The target is a DNA-binding protein of the UPF0278 family from Dyadobacter, possibly a single domain of it.

Target sequence: MDQLDSFDRDIHSMTGFIENIENALALLSLDCNADPAVYAELVRNKMDYAGLLEDVKKKREAYIVSRQQNATGKATAATKKEYDRRNKAYLSTRSNYLKPGDN

Starting nanobody, numbered sequentially along the chain: QVQLVESGGGLVQAGGSLRLSCAASGSFGFPLSEGWYRQAPGKQRELVATISRLGRTDYADSVKGRFTISRDNAKNTVYLQMNSLKPEDTAVYYCRHWVLRGSTVLDYWGQGTQVTVSS

A model of the two together, with the target as the first chain:
Amino acid sequence: MDQLDSFDRDIHSMTGFIENIENALALLSLDCNADPAVYAELVRNKMDYAGLLEDVKKKREAYIVSRQQNATGKATAATKKEYDRRNKAYLSTRSNYLKPGDN
Amino acid sequence: QVQLVESGGGLVQAGGSLRLSCAASGSFGFPLSEGWYRQAPGKQRELVATISRLGRTDYADSVKGRFTISRDNAKNTVYLQMNSLKPEDTAVYYCRHWVLRGSTVLDYWGQGTQVTVSS
């Protein structure tokens, strides 16, 4: 289940990042000296990450369906090769969204 | 902890171009956003452009279509490409870097680089 573990780690990380933003926004709303630009930028990042989180959840669902098809023998060698290619592309791009040093 | 080093400023004729760079060094938490601000003599510092963690950009109306903010994550460097420069763009340009560490926003500024646009 290495691929499901990767999806679950990414979902957990993005959820944690969104929660950290929500907590920062709550703190800023109580601070009369807070810079409005910081608040706006936090909101913008939260919205961006919420969209990315939905995309990853969709890819996780698609992976589960594909795995079920393989287990029932409906998959072909070409289908498995194409799935592996798309999954490799996903893994190579996720580092652009989940930079080292987060938290 | 984070050090921001700006470069690329200078003197240029109206209509010309400059590319500013802001390299971030040091160990820090999750980079949230970077931005460029400018301050002309006798004026308040103003926002020029921002780029979010995932790359969404935003610009002041006065520079829209002429300036482009971009980022190279491998180099921890943010850029401001300034085209069709006008004398009104003359200012000290500062990069600003926001880092989210847990629920705390850390706010860093560069030292500034002078941009002078001659008519």
């Amino acid at each position: 289940m290495d691929q499901l573990d990767s999806f679950d780690r990414d979902i957990h990380s993005m959820t944690g990042f969104i929660e950290n933003i929500e907590n920062a926004l709550a703190l800023l709303s109580l601070d009369c000296n807070a810079d409005p630009a910081v608040y706006a930028e936090l909101v913008r990042n939260k919205m961006d990450y919420a969209g990315l989180l939905e995309d990853v959840k969709k890819k996780r669902e698609a992976y589960i369906v594909s795995r079920q098809q393989n287990a029932t023998g409906k998959a072909t060698a070409a289908t498995k090769k194409e799935y592996d290619r798309r999954n490799k592309a996903y893994l190579s791009t996720r580092s652009n969204y989940l930079k080292p040093g987060d938290n | 902890q984070v050090q921001l080093v700006e470069s690329g400023g200078g003197l240029v004729q109206a209509g010309g171009s400059l590319r500013l760079s802001c390299a971030a060094s040091g160990s820090f938490g999750f980079p949230l956003s970077e931005g460029w601000y400018r301050q002309a003599p006798g004026k308040q510092r103003e926002l020029v452009a921002t780029i979010s963690r995932l790359g969404r950009t935003d610009y002041a109306d006065s520079v829209k279509g002429r300036f482009t903010i971009s980022r190279d994550n491998a180099k921890n460097t943010v850029y401001l490409q300034m085209n069709s420069l006008k004398p009104e763009d003359t200012a000290v340009y500062y990069c600003r870097h926001w880092v989210l560490r847990g629920s705390t926003v850390l706010d860093y500024w560069g030292q500034g680089t002078q941009v002078t646009v001659s008519s």

All structures here, and all gains, losses and ties in binding, were computed rather than measured.

## Variant 1: CDR1 and CDR2

Variant F28H/I51N/L54N had lower predicted affinity than the reference, which was then the starting design. Binder Leu54 had packed against target Asp48, Tyr49, Leu52 and Tyr97. Asn54 hydrogen-bonded to Asp48 but kept only the Tyr97 packing. Binder position 28 made no steady contact either way, and position 51 lost a faint one. Putting a polar group on a largely hydrophobic patch was a plausible cost, although the edits were not separated.

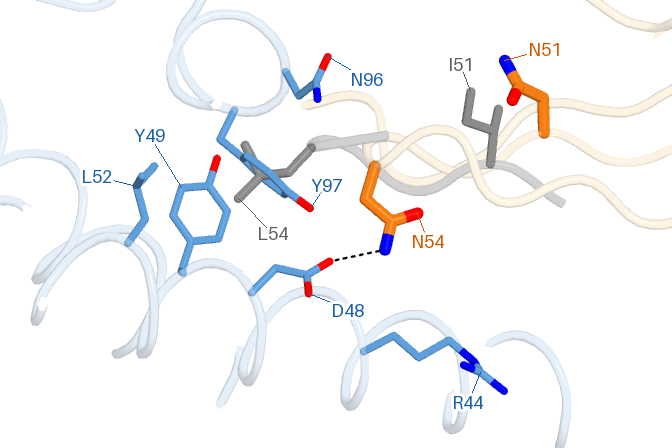
L54N and I51N near target Arg44, Asp48, Tyr49, Leu52 and Tyr97, with old side chains gray, new ones orange and target residues blue. These views use one predicted model apiece and draw its polar contacts as dashes; the description keeps to bonds found in a majority of the models.

## Variant 2: CDR1

G29S made little difference to predicted binding, and the reference was kept. Binder Gly29 had only grazed target Gly101, and Ser29 found no lasting partner, so little was at stake.

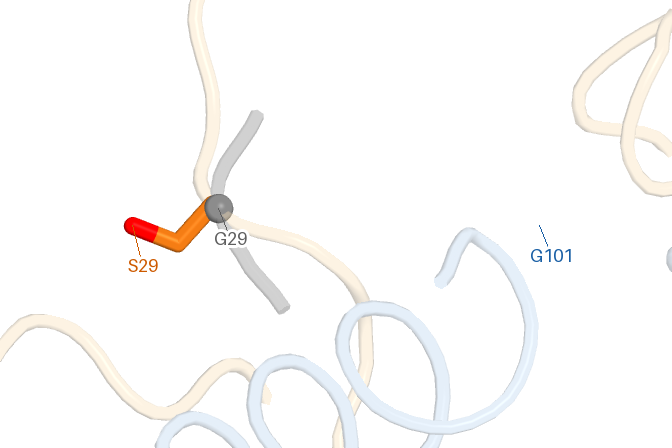
G29S beside target Gly101.

## Variant 3: CDR3

When V105F was applied to the binder, predicted binding went down. Phe105 packed on target Val38 and Leu42, just as valine had. However, binder Leu32 lost its packing on Leu42, and binder Arg53 lost hydrogen bonds to target Asn45 and Tyr49. The larger ring may have unsettled its neighbours on a patch that valine already covered.

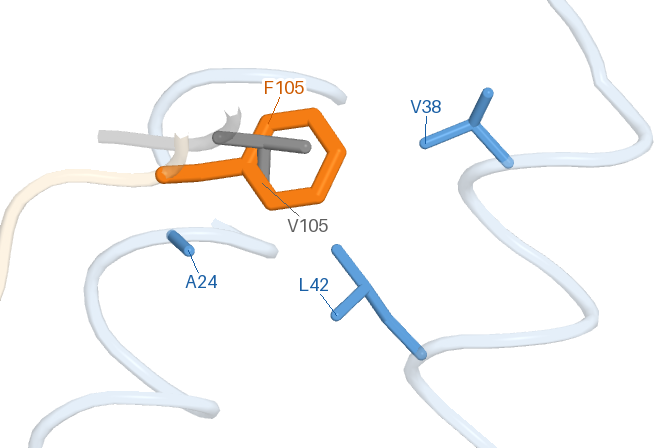
V105F with target Ala24, Val38 and Leu42.

## Variant 4: CDR2

Variant R56Y had far lower predicted affinity than the reference. Binder Arg56 had formed a salt bridge with target Asp48, and had both packed on target Arg44 and hydrogen-bonded to it through the backbone. Tyr56 merely brushed Asp48, and binder Ser33 and Ser52 lost hydrogen bonds too. A neutral, rigid ring apparently could not replace a long cationic side chain here.

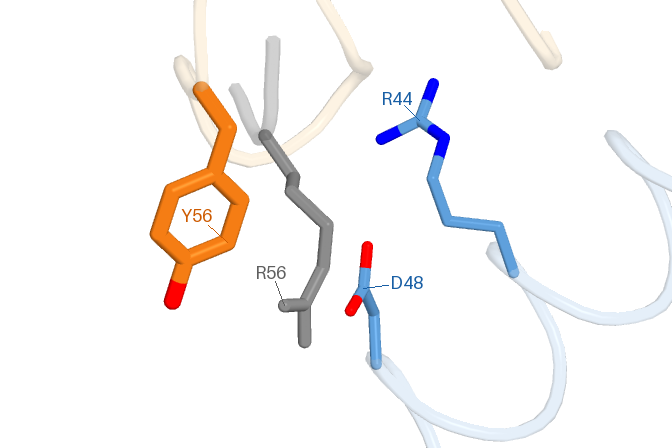
R56Y with target Arg44 and Asp48.

## Variant 5: CDR2 and CDR3

R53H/R56G/D58Q/G102Y made predicted binding weaker, and the pose shifted. Binder His53 stayed on target Tyr49 and reached Thr93, but lacked the arginine's links to Asn45, Tyr97, Lys99 and Asp102. Binder Gly56 kept the backbone hydrogen bond to target Arg44 while giving up the Asp48 salt bridge. On the binder, Gln58 now packed on that same Arg44, and position 102 remained marginal. Losing salt bridges may have mattered, but no single edit could be blamed.

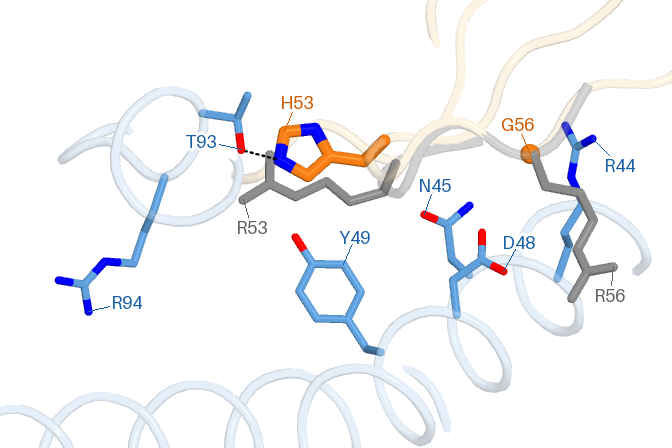
R53H and R56G near target Arg44, Asn45, Asp48, Tyr49 and Thr93, with the old binder laid onto the new pose.

## Variant 6: CDR1, CDR2 and CDR3

With F28L/R53G/R96K/G102P applied, predicted binding fell sharply, and the binder could not be placed reliably. The edits removed binder Arg53 with its polar network and altered binder Arg96, the salt-bridge partner of target Asp35. Proline would also have restricted the CDR3 backbone. Without a dependable structure, these possible causes could not be told apart.

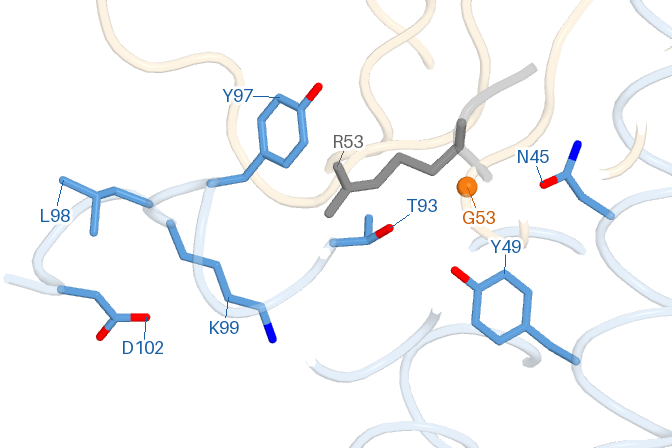
R53G with target Asn45, Tyr49, Tyr97, Lys99 and Asp102.

## Variant 7: CDR2

Variant S52A had higher predicted affinity and became the reference. Binder Ser52 had hydrogen-bonded to target Asp48, whereas Ala52 only lightly touched Glu41, Asn45 and Asp48. Meanwhile, binder Arg56 gained a salt bridge to target Glu41. A hydrogen bond must repay the cost of stripping water from its partners, and this one was evidently dispensable. The small methyl group may have let Arg56 settle between the acidic residues.

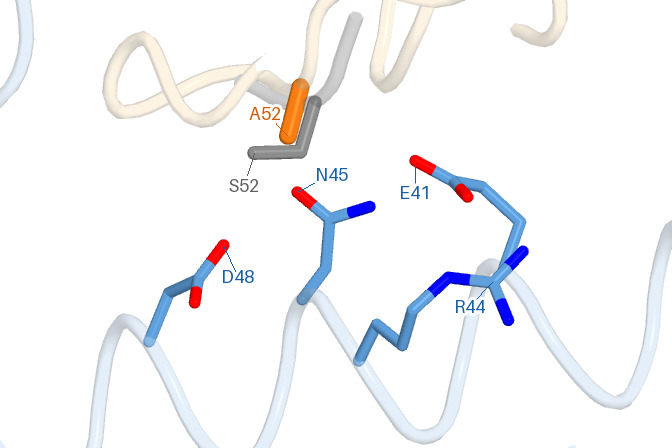
S52A among target Glu41, Arg44, Asn45 and Asp48.

## Variant 8: CDR1 and CDR2

G29F/A52D/R53L made predicted binding much weaker, leaving no trustworthy pose. Binder Asp52 introduced a negative charge where alanine had sat near target Glu41 and Asp48, so repulsion was a reasonable suspicion. But binder Leu53 also lacked arginine's hydrogen-bonding side chain, and Phe29 added bulk to CDR1.

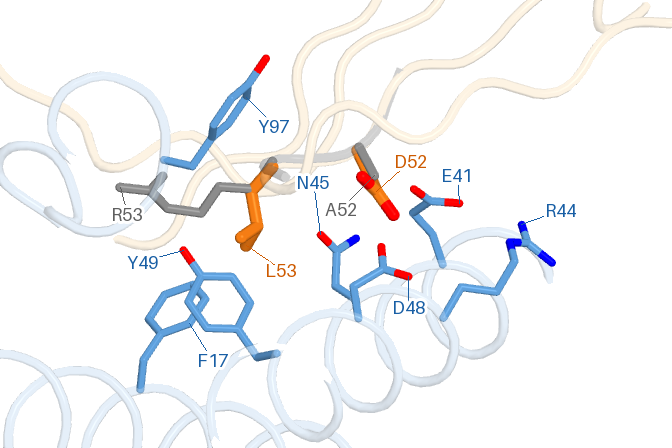
R53L and A52D near target Glu41, Asn45, Asp48 and Tyr49, with the variant laid onto the earlier design's pose.

## Variant 9: CDR1 and CDR3

When F28H/G29F/F30L/L100E was applied, predicted binding dropped steeply, again with no reliable placement. Binder positions 28 to 30 had made only glancing contacts in the reference, while binder Leu100 had packed on target Phe17, Asn20 and Ile21. Placing a charge on that mostly nonpolar surface seemed the likeliest penalty, though G29F had also been part of the previous loss.

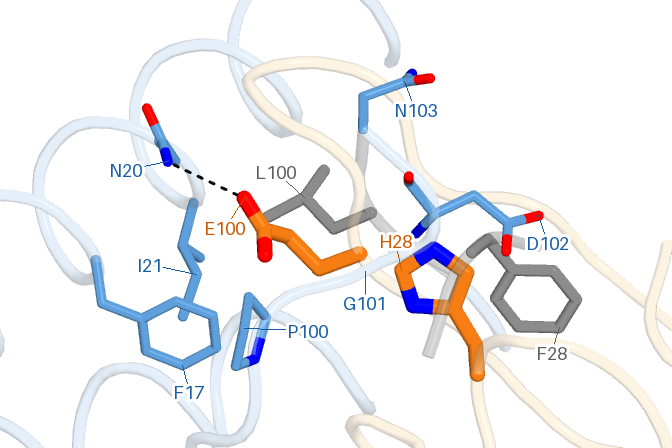
L100E and F28H with target Phe17, Asn20, Ile21 and Asp102.

## Variant 10: CDR2

Variant A52H had lower predicted affinity than the reference. Binder His52 engaged the target more than alanine had, hydrogen-bonding to Glu41 and packing on Arg44. Yet binder Ser33 lost its hydrogen bonds to target Glu41 and Asn45, and the backbone of binder Arg53 released Asn45. Together with the serine result, this suggested a confined site where extra contacts did not pay for themselves.

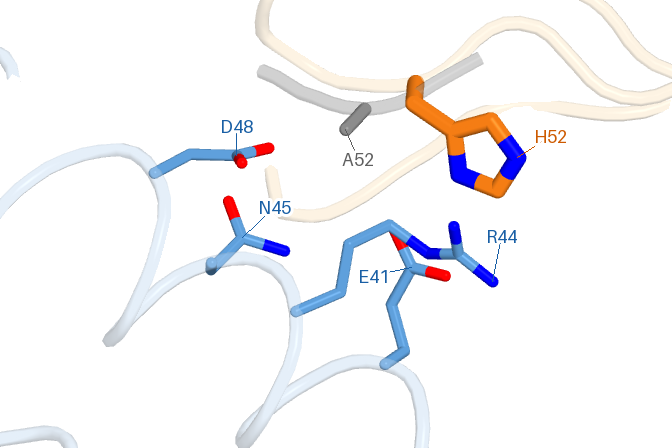
A52H among target Glu41, Arg44, Asn45 and Asp48.

## Variant 11: CDR2

R56Y, now made alongside Ala52, left predicted binding far weaker and the pose uncertain. In the reference, binder Arg56 had bridged target Glu41 and Asp48. That pairing apparently outweighed any repulsion from the nearby target Arg44, and tyrosine had no positive charge to offer.

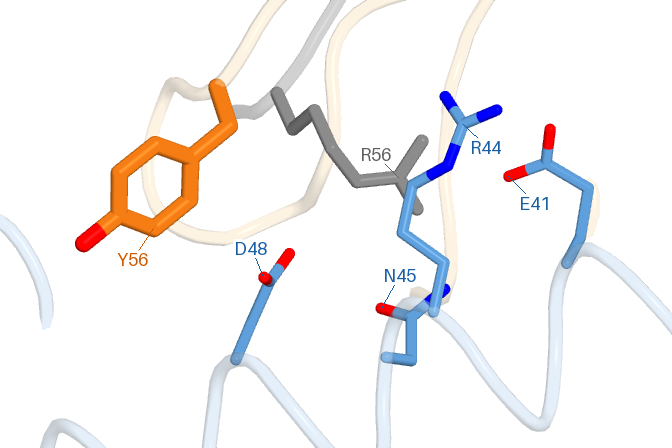
R56Y with target Glu41, Arg44, Asn45 and Asp48.

## Variant 12: CDR1 and CDR2

With F30G/P31L/R53G applied, predicted binding went up, and this variant became the reference. Binder Phe30 had by now been only grazing the target, as Gly30 also did. Binder Leu31 lightly touched target Phe17, Asn45 and Lys99, where proline had made no steady contact. Binder Gly53 gave up the arginine's hydrogen bonds and packing.

Elsewhere, the backbone of binder Leu32 hydrogen-bonded to target Asn45, binder Asp58 paired with target Arg44, and binder Trp98 reached target Ala37, while binder Ser33 lost its hydrogen bonds. More flexible loops may have seated better, but the credit belonged to the combination. R53G had also appeared in variant 6, so its effect could not be read from either set alone.

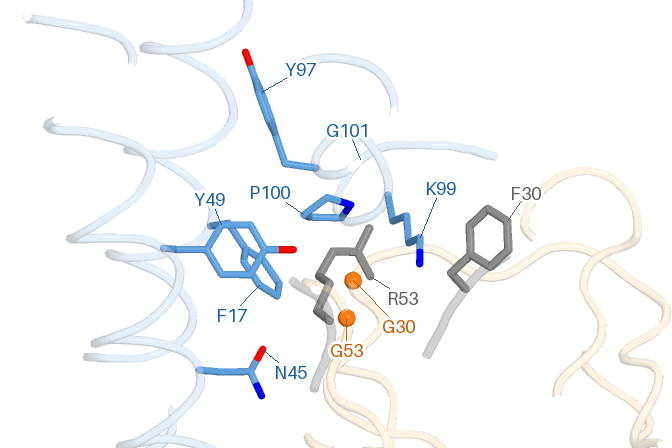
R53G and F30G near target Phe17, Asn45, Tyr49, Lys99 and Gly101.

## Variant 13: CDR1, CDR2 and CDR3

Variant F28I/G29S/D58N/V99I had higher predicted affinity and was carried forward as the reference. Binder Ser29 skimmed the target loop from Lys99 to Asp102, while Ile28, Asn58 and Ile99 of the binder made no steady contact. D58N even removed the salt bridge to target Arg44. The contacts did not explain this gain, and G29S alone had been neutral in the starting design.

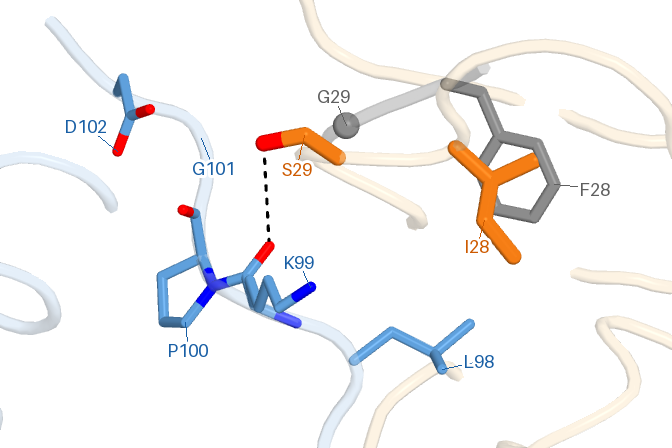
G29S and F28I beside target Lys99, Pro100, Gly101 and Asp102.

## Variant 14: CDR1, CDR2 and CDR3

G30V/L31G/R56Y/S103D made predicted binding much weaker, and no dependable complex emerged. Binder Gly30 and Leu31 had touched the target lightly, and binder Ser103 had packed on target Asn23. R56Y had twice caused a large drop alone, so losing the bridges to target Glu41 and Asp48 could have sufficed. Little could be concluded about the other edits.

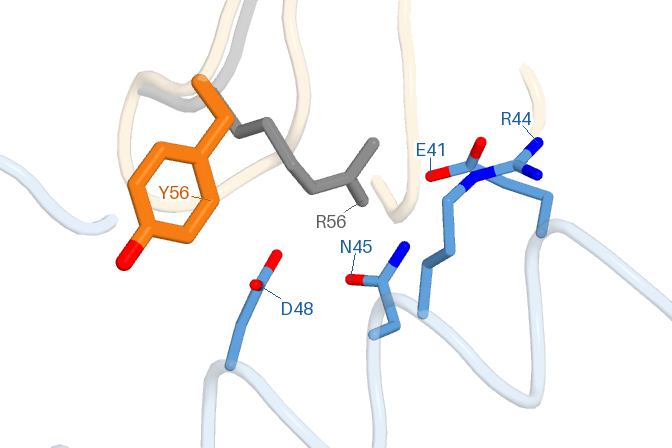
R56Y near target Glu41, Arg44 and Asp48, with the variant laid onto the earlier design's pose.

## Variant 15: CDR3

When W98K was applied, predicted binding went down. Binder Trp98 had lain across target Ala37, Val38 and Glu41. Lys98 formed a salt bridge with Glu41 but left the nonpolar residues behind, and binder Arg56 lost its own bridge to Glu41. The lysine seemed to compete for an existing partner while sacrificing the ring's broad packing.

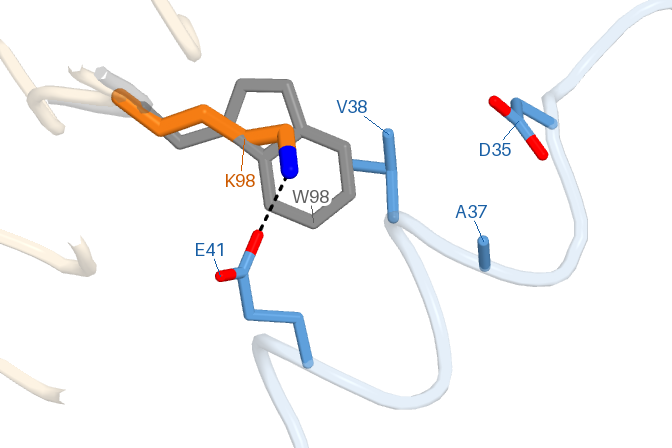
W98K with target Asp35, Ala37, Val38 and Glu41.

## Variant 16: CDR1 and CDR2

Variant L32Y/S33N/L54V had far lower predicted affinity than the reference. Binder Leu32 had packed on target Phe17, Leu42 and Asn45, with a backbone hydrogen bond to Asn45, but Tyr32 held none of these. Binder Asn33 kept the packing on target Glu41 and bonded to Asn45, while the shorter Val54 no longer reached target Tyr97. Binder Leu31 gained packing, but Trp98, Leu100 and Val105 each lost some. A poor fit of tyrosine was a plausible, though unisolated, cause.

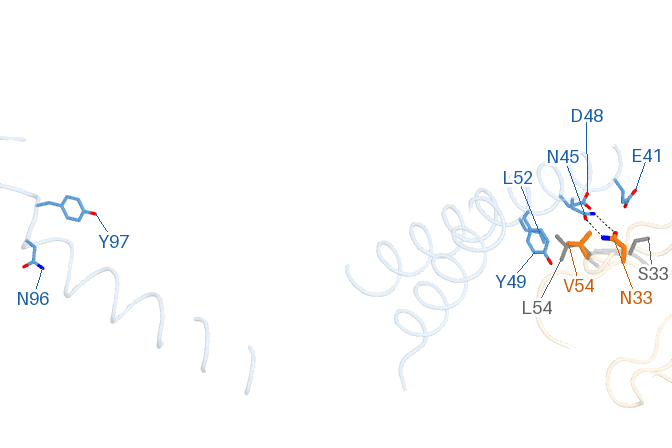
L54V and S33N near target Glu41, Asn45, Asp48, Tyr49, Leu52 and Tyr97.

## What the predictions favored

The best design was variant 13, which carried F28I/G29S/F30G/P31L/S52A/R53G/D58N/V99I. Its predicted binding was far stronger than that of the starting design, and its interface was modelled with confidence.

Final sequence: QVQLVESGGGLVQAGGSLRLSCAASGSISGLLSEGWYRQAPGKQRELVATIAGLGRTNYADSVKGRFTISRDNAKNTVYLQMNSLKPEDTAVYYCRHWILRGSTVLDYWGQGTQVTVSS

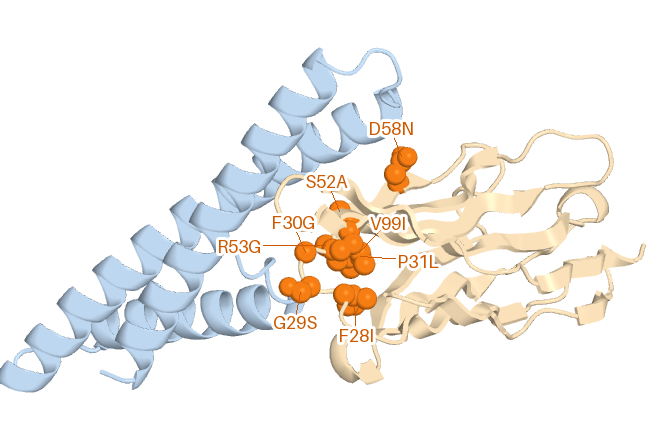
The final complex, with the target pale blue, the binder pale orange and side chains that differ from the start as orange spheres.

The predictions favored well-fitted hydrophobic side chains on the target's helices. Binder Leu32 covered target Phe17, Leu42 and Asn45, and binder Leu54 covered Asp48, Tyr49, Leu52 and Tyr97. In CDR3, Trp98 lay on target Ala37, Val38 and Glu41, Leu100 on Phe17, Asn20 and Ile21, and Val105 on Val38 and Leu42. Small binder serines at 33 and 103 packed on target Glu41 and Asn23, respectively.

For the acidic pair Glu41 and Asp48, the predictions favored arginine at binder position 56, with a small, nonpolar alanine nearby at 52. Binder positions 28 to 31 and 53 accepted substantial change in some combinations.

The clearest binder edits to avoid were tyrosine at 56, greater bulk at 52 or 105, and lysine in place of Trp98. Acidic residues at 52 or 100, tyrosine at 32, and polar or shorter residues at 54 were also suspect, though tested only alongside other edits. Overall, the predictions favored preserving the packing and the Arg56 salt bridges over adding polar contacts at their expense.